Q: The target is a salivary secreted peptide from Stomoxys calcitrans.

Target sequence: MRSLLFFAMMATLATVALSRSGFWGHRESGDTLIYSKDIQVSAKTDKIVTKKVSYDPWFSRPRITAVVVTDNFKDSYGAEPTLLRGGVGQKYVNILLTGQMSKGIDSTVKIYGKK

Starting minibinder: HEELERLFRDIFERKFAQIQQEVAEIRQRAAAVRAGGGGSEEDQDYLEFLEQDEADLLEDNAEMMKPFLAEMRALLQ

Modelled complex:
């Protein structure tokens, strides 16, 4: 009985993480948070909303060590993050957030980098 | 001092031209959809996506321009 509950709970946590949040790369000694943005897009009935987020600084461009997209919804209807271009090891990244049908977006994008 | 001003001017001009080109490309795609009729629901959904793509591009570049201008101001004083 308790083993099944524990297993179901662990499977649920893993599924939610895979379906709503994204994590690329690894934190490194000496890296810092170089970008943080909260993304909120209102739901549209019978539509899928999207939001592109580009981190491409014009000056002082640290190397990216990690990209973390956190889904802030409290259910399983959060946006799917997709890394379009750049990312870990690069000095820029383009991210697409794709909402679910008739759902909005409520995500936080954090980027870590090191000079 | 003149070297830094030239550097910042060159960066700004290059980024502004890149933004203009990217916006033009988005608008060309939208124009092609409208020239092909543009009446289907799929076409309207794609036009909405392109409008959002342009808005996101402009928002992100405006956000990146602020720290660039701040750095320029700090280094040229």
């Amino acid at each position: 009985m308790r083993s099944l509950l524990f297993f179901a709970m662990m499977a649920t946590l893993a599924t939610v993480a895979l379906s709503r949040s994204g994590f690329w790369g690894h934190r490194e000694s000496g890296d810092t948070l170089i970008y943080s943005k909260d993304i909120q897009v209102s739901a549209k009935t019978d539509k899928i909303v999207t939001k592109k987020v580009s981190y491409d600084p014009w000056f002082s461009r640290p190397r990216i060590t990690a990209v973390v997209v956190t889904d802030n919804f409290k259910d399983s209807y959060g946006a799917e993050p997709t890394l379009l271009r750049g990312g870990v090891g690069q000095k820029y990244v383009n991210i697409l957030l794709t909402g679910q049908m008739s759902k909005g977006i409520d995500s936080t994008v954090k980027i870590y980098g090191k000079k | 001092h003149e070297e830094l001003e030239r550097l910042f001017r060159d960066i700004f001009e290059r980024k502004f031209a890149q933004i203009q080109q990217e916006v033009a490309e988005i608008r060309q795609r939208a124009a092609a959809v409208r020239a092909g009729g543009g009446g289907s629901e799929e076409d309207q959904d794609y036009l909405e996506f392109l409008e959002q793509d342009e808005a996101d591009l402009l928002e992100d570049n405006a956000e990146m321009m602020k720290p660039f201008l701040a750095e320029m101001r700090a280094l040229l004083q």

A: All structures and outcomes here are computed predictions, judged at the binding interface rather than measured.

Q: What does Phe12Asp + Lys15Arg + Glu48Lys + Glu71Gln do to the binder?

A: Binder Phe12 and Lys15 rest on target Trp58, Lys15 and Glu48 form salt bridges with target Asp56 and Lys47, and Glu71 touches target Phe59. The variant comes out far behind the start, which remains the reference, and has no reliable pose. Lost aromatic packing and a reversed charge may both contribute.

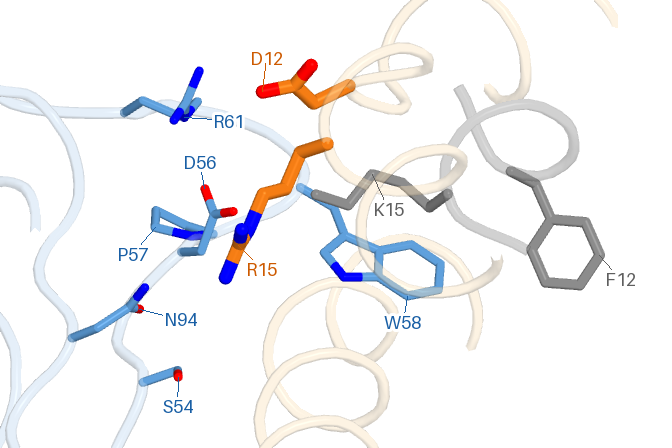
Lys15Arg and Phe12Asp overlaid on the reference pose near target Asp56 and Trp58, with old side chains gray, new ones orange and target residues blue. The close-ups each come from a single predicted structure, whose polar contacts are dashed; some don't hold up in repeat predictions, and the text doesn't count them.

Q: What about Asp60Asn + Met64His?

A: Asp60 pairs with target Lys37 and hydrogen-bonds to the target's Ser54 backbone; Met64 lies against target Tyr35 and Tyr55 through Trp58. This design is predicted to bind more tightly and becomes the reference. Asn60 trades the salt bridge for a bond to the target's Lys52 backbone, His64 bonds to the target's Asp56 backbone, and binder Glu63 bonds to target Tyr35. Both new side chains can donate hydrogen bonds, which probably suits this exposed backbone.

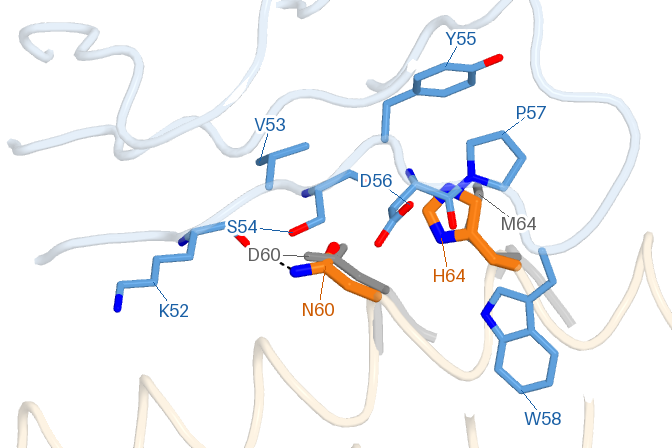
Met64His and Asp60Asn along target Lys52 through Trp58.

Q: And Glu48Asp + Asp56Gln + Glu63Asp + Met65Arg?

A: The binder's acids pair with target Lys47, Lys51 and Lys37 respectively, and Met65 touches target Trp58. By the model, binding is much less likely, and the placement is uncertain. Shortening or neutralizing the acids may loosen their hold on the lysines.

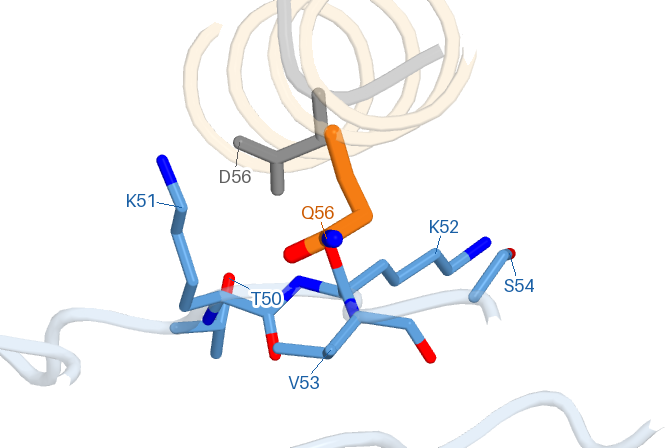
Binder Asp56Gln overlaid on the reference pose near target Lys51 and Lys52.

Q: How does Phe12Pro + Glu63Val fare?

A: Phe12 contacts target Trp58, while Glu63 engages target Tyr35 and Lys37. Predicted binding is far weaker. Pro12 still meets the tryptophan, but Val63 only grazes its partners. Valine cannot make glutamate's polar bonds, and proline may distort the first helix.

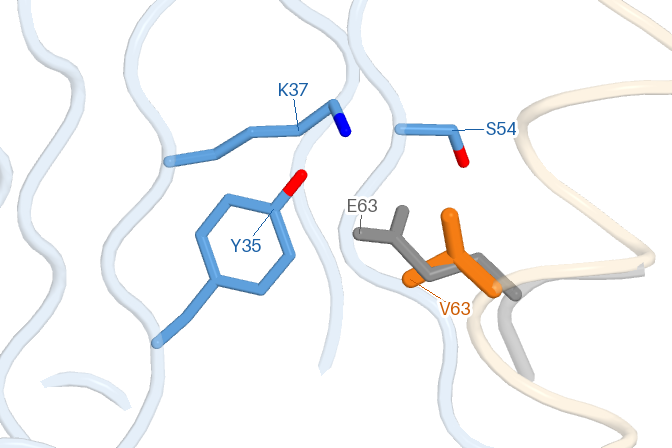
Glu63Val beside target Tyr35 and Lys37.

Q: What comes of Phe49Tyr + Glu63Asp + Glu71Lys + Leu75Ile?

A: Phe49 touches target Thr50, Glu63 holds target Tyr35 and Lys37, and Glu71 and Leu75 meet target Phe59. The prediction is about level, so the reference stays. Asp63 keeps the polar bonds and Tyr49 bonds to target Lys52, while Ile75 loses contact. Gains and losses may cancel.

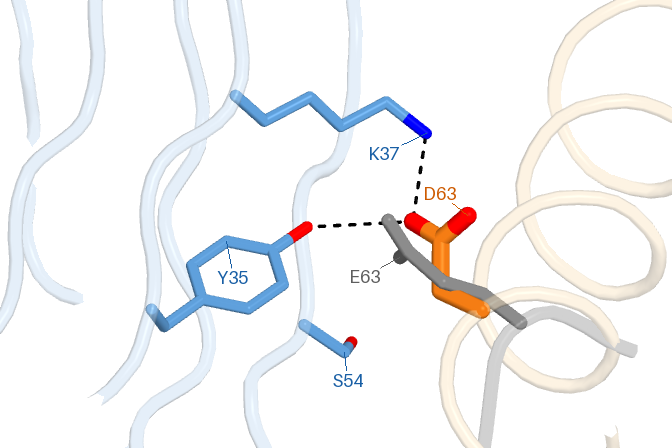
Glu63Asp beside target Tyr35 and Lys37.

Q: And Glu25Ala + Glu41Lys + Asn61Thr + His64Asn?

A: Neither glutamate has a steady contact, Asn61 brushes target Trp58, and His64 lies along target Tyr55 through Trp58. This round comes out behind. Asn64 bonds to backbone but no longer covers target Pro57 or Trp58, and Lys41 sits near target Lys47. Reduced packing and repulsion are both plausible causes.

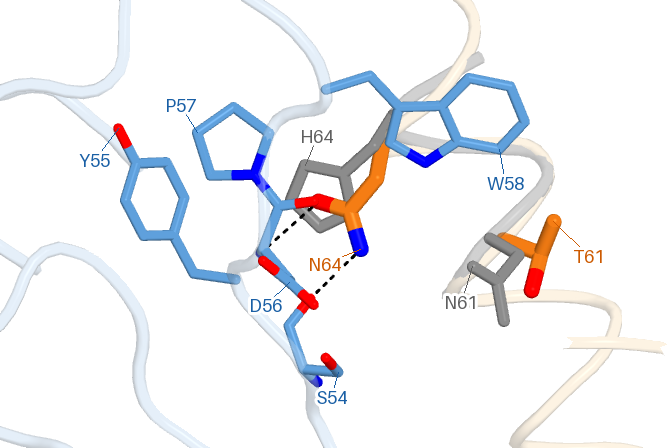
His64Asn and Asn61Thr near target Ser54 through Trp58, with the old binder overlaid on the new pose.

Q: What about Ile11Ala + Asp56Lys + Glu59Arg + Asn60Asp?

A: Ile11 grazes target Trp58 and Phe59. Binder Asp56 and Glu59 pair with target Lys51, Glu59 also with target Lys37, and Asn60 bonds to target backbone. The variant is far less likely to bind, by the model, and finds no dependable pose. The target's lysines probably repel the new positive charges.

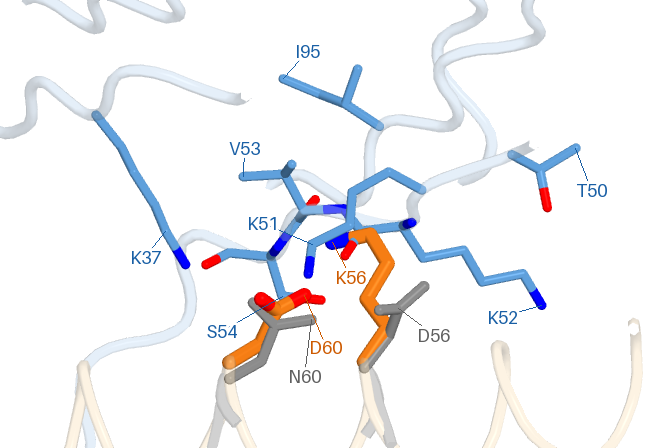
Binder Asp56Lys and Asn60Asp overlaid on the reference pose near target Lys37, Lys51 and Lys52.

Q: How about Gln52Met + Asp56Tyr + Met65Arg + Leu75Tyr?

A: Gln52 skims target Thr50 and Lys51, binder Asp56 grips target Lys51 and Lys52, and Met65 and Leu75 meet target Trp58 and Phe59 respectively. It is predicted to bind much more weakly. Arg65 and Tyr75 keep those aromatic contacts, but Tyr56 loses the salt bridge and backbone bond, and Asn60 releases the target's Lys52 backbone. Those polar losses likely matter.

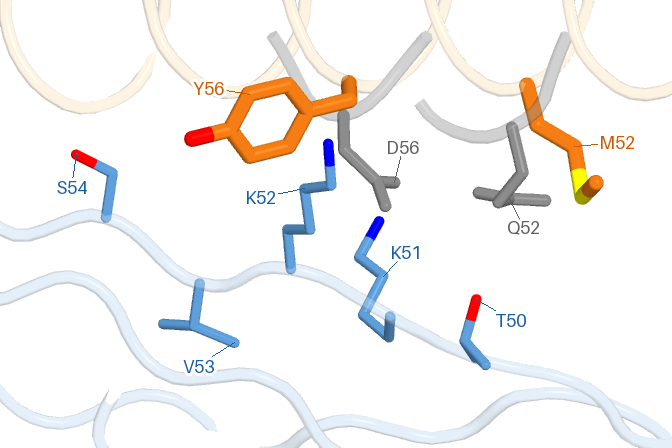
Binder Asp56Tyr and Gln52Met beside target Thr50 through Ser54.

Q: What happens with Asn60Met + Glu71Asp?

A: Asn60 bonds to the backbone of target Lys52 and Ser54; Glu71 touches target Phe59. The pair falls far behind in the prediction. Asp71 keeps its contact, whereas Met60 merely leans on target Ser54, suggesting that a greasy side chain cannot stand in for the amide's hydrogen bonds.

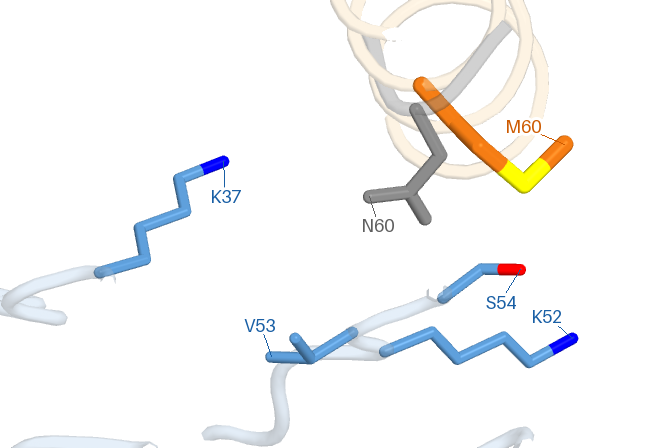
Asn60Met beside target Lys52 through Ser54.

Q: And Lys15Leu + Glu48Asp?

A: Lys15 engages target Asp56 and Trp58, and Glu48 pairs with target Lys47. The model finds binding much less likely and settles on no clear pose. Leucine cannot form a salt bridge, a possible cause, though neither replacement is isolated.

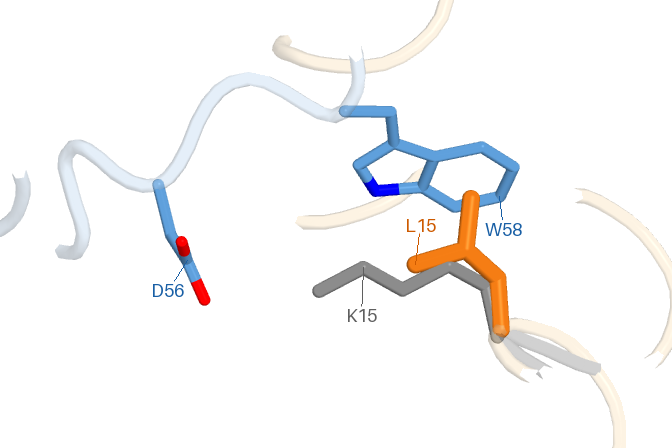
Lys15Leu overlaid on the reference pose near target Asp56 and Trp58.

Q: What about Ile11Leu + Lys15Arg + Asp45Glu + Gln52Thr?

A: Ile11 and Gln52 make only glancing contacts, while Lys15 and Asp45 pair with target Asp56 and Lys47. Much weaker binding is predicted. Arg15 keeps the bridge and bonds to the target's Pro57 backbone, but approaches target Arg61; Glu45 loses its partner. That loss or the like charges could contribute.

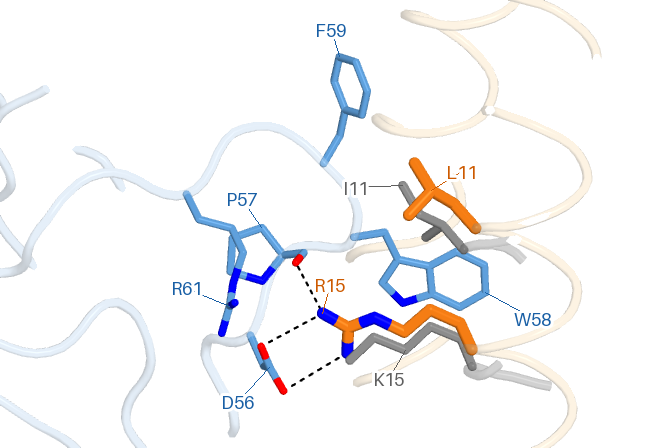
Lys15Arg and Ile11Leu near target Asp56, Trp58, Phe59 and Arg61.

Q: How does Phe8Leu + Glu63Leu + Phe68Leu + Leu75Ser do?

A: Phe8 and Leu75 flank target Phe59, Phe68 meets target Trp58, and Glu63 holds target Tyr35 and Lys37. It comes out far behind, without a trustworthy pose. Smaller side chains probably cover the target's rings poorly, and Leu63 offers no polar bonds.

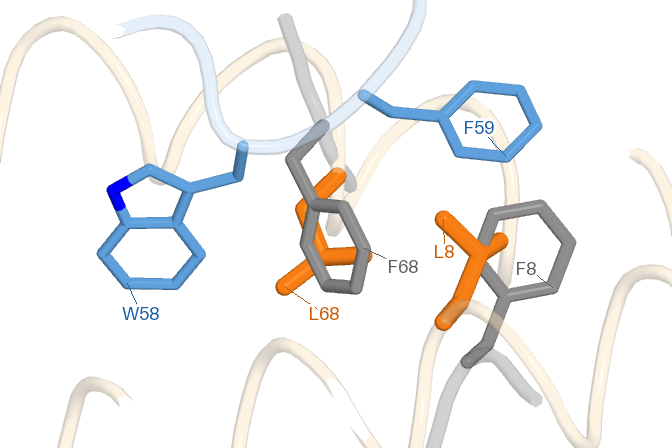
Phe68Leu and Phe8Leu overlaid on the reference pose near target Trp58 and Phe59.

Q: And Lys15Arg + Asp53Val + Glu59Gln + Asn61Ile?

A: Lys15 pairs with target Asp56, Asp53 with target Lys52, and Glu59 with target Lys37 and Lys51; Asn61 brushes target Trp58. Binding is far less likely, by the model, which cannot place this variant reliably. Removing acids that face lysines is a plausible reason.

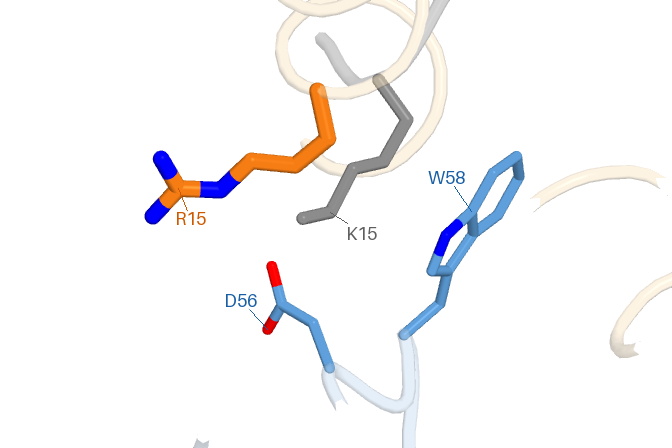
Lys15Arg overlaid on the reference pose near target Asp56 and Trp58.

Q: What does Phe8Tyr + Asp45Asn + Glu63Phe + Phe68Trp do?

A: Phe8 and Phe68 touch target Phe59 and Trp58, while Asp45 and Glu63 pair with target Lys47 and Lys37. The variant is predicted to bind far more weakly. Trp68 reaches both rings and Phe63 rests on target Tyr35, but Tyr8 makes little contact and the salt bridges vanish. Extra aromatic bulk apparently fails to compensate.

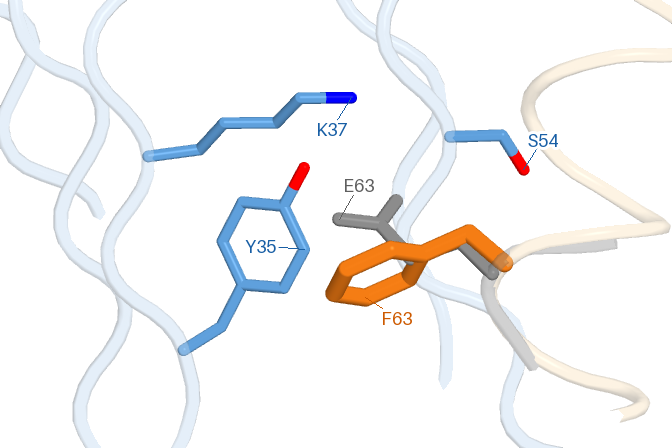
Glu63Phe beside target Tyr35 and Lys37.

Q: How about Asp45Glu + Asn60Gln?

A: Asp45 pairs with target Lys47, and Asn60 bonds to the backbone of target Lys52 and Ser54. The prediction puts this round far behind. Glu45 has no lasting contact and Gln60 only rests on target Ser54. Each replacement adds just a methylene, so length seems to matter as well as chemistry.

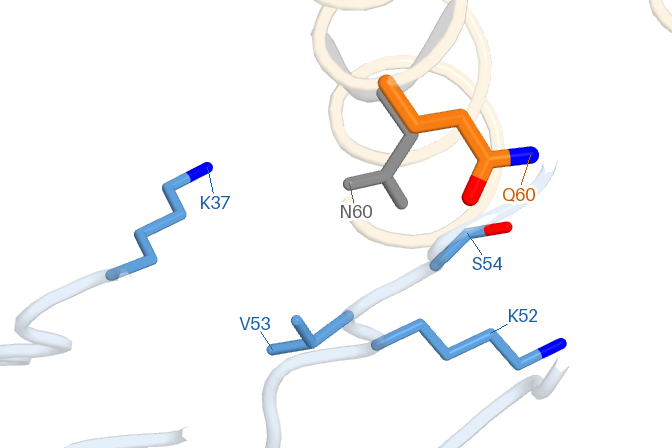
Asn60Gln beside target Lys52 through Ser54.

Q: And Lys15Met + Glu59Asp?

A: Lys15 engages target Asp56 and Trp58; Glu59 bridges target Lys37 and Lys51. By the model, this variant is much less likely to bind, and its pose is unresolved. Methionine lacks the charge, and aspartate may lack the reach.

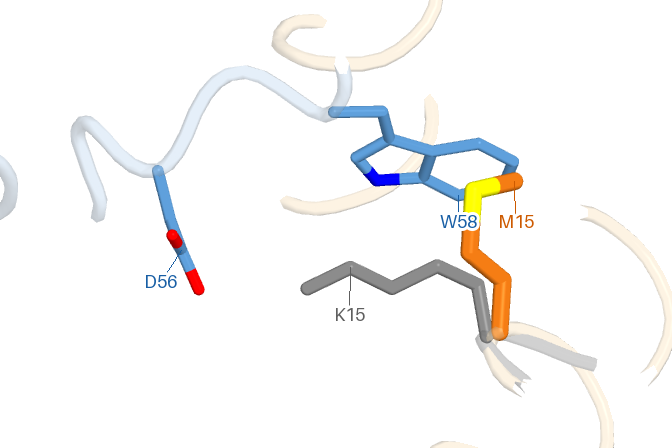
Lys15Met overlaid on the reference pose near target Asp56 and Trp58.

Q: What about Lys15Arg + Phe16Met + Glu48Asp + Ala55Lys?

A: Lys15 and Glu48 pair with target Asp56 and Lys47; Phe16 and Ala55 have no steady contacts. This design comes out ahead and becomes the reference. The bridges survive, Arg15 bonds to the target's Pro57 backbone despite nearby target Arg61, Met16 grazes target Trp58, and Lys55 stays free. The added bond may help, but it also appears in an earlier losing round, so the accompanying replacements seem to matter.

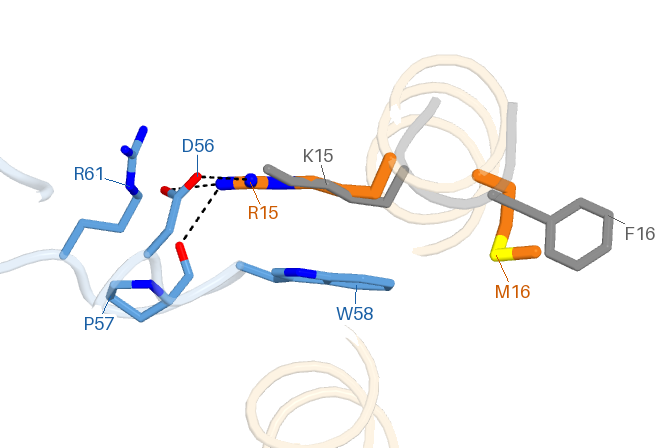
Lys15Arg and Phe16Met near target Asp56, Pro57, Trp58 and Arg61.

Q: How does Met16Leu + Asp56Leu + Asn61Ser + Phe68Tyr fare?

A: Met16 and Asn61 brush target Trp58, Phe68 lies against it, and binder Asp56 holds target Lys51 and Lys52. The model makes binding far less likely, with no convincing placement. Leucine can supply neither the aspartate's salt bridge nor its backbone bond, which may explain the drop.

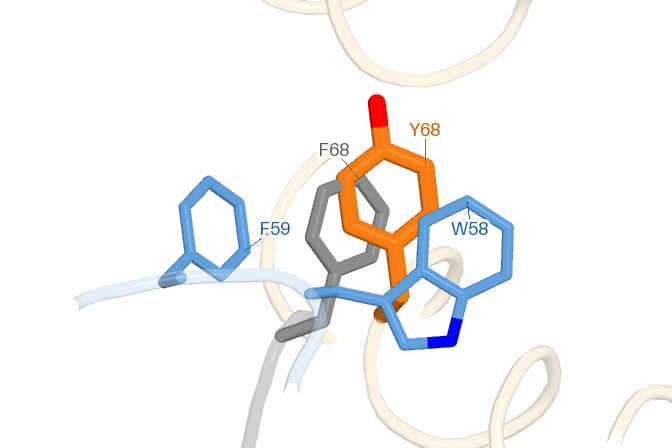
Phe68Tyr beside target Trp58 and Phe59.

Q: And Ile19Leu + Glu51Ala + Leu57Thr + Pro67Ser?

A: Only Ile19 has a steady contact, with target Trp58. The variant is predicted to bind more tightly and becomes the reference. Leu19 loses that contact, but Thr57 hydrogen-bonds to target Lys52. Elsewhere, binder Phe68 reaches target Phe59 and Glu71 bonds to target Ser60, while Glu59 releases target Lys37. The gains may outweigh the losses, though no single replacement can be credited.

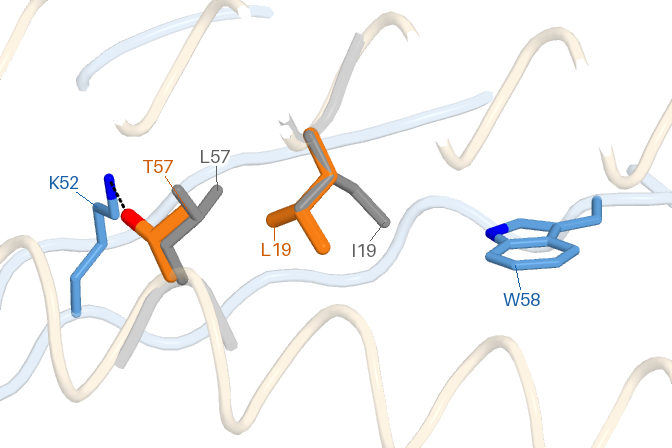
Ile19Leu and Leu57Thr near target Trp58 and Lys52.

Q: Which design is best overall?

A: The current reference, which comes out far ahead of the start with a confidently predicted interface. It carries Asp60Asn + Met64His, then Lys15Arg + Phe16Met + Glu48Asp + Ala55Lys, then Ile19Leu + Glu51Ala + Leu57Thr + Pro67Ser.

Final sequence: HEELERLFRDIFERRMAQLQQEVAEIRQRAAAVRAGGGGSEEDQDYLDFLAQDEKDTLENNAEHMKSFLAEMRALLQ

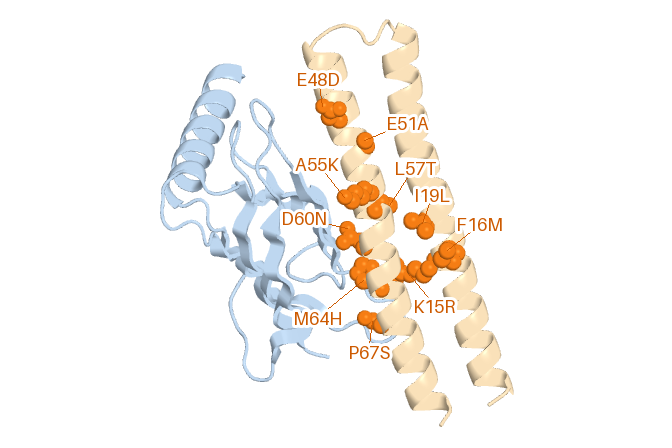
The final complex, with the target pale blue, the binder pale orange and side chains that differ from the start as orange spheres.

Q: What does this target want from a binder?

A: The predictions favor an acidic second helix facing the target's lysines: binder Asp45 and Asp48 at target Lys47, Asp53 at target Lys52, Asp56 and Glu59 at target Lys51, and Glu63 at target Lys37. They also favor side chains that hydrogen-bond to target backbone, namely binder Asp56, Asn60 and His64, with Thr57 adding a bond to target Lys52. Around target Trp58 and Phe59, they favor hydrophobic cover from binder Phe8, Ile11, Phe12, Met65, Phe68 and Leu75, plus a positive side chain at binder position 15 to pair with target Asp56.

They disfavor designs that neutralize or reverse those acids, lengthen binder residue 45 or 60, remove the charge at 15, or shrink the hydrophobic cover. Because every round combines replacements, each of these preferences is an inference.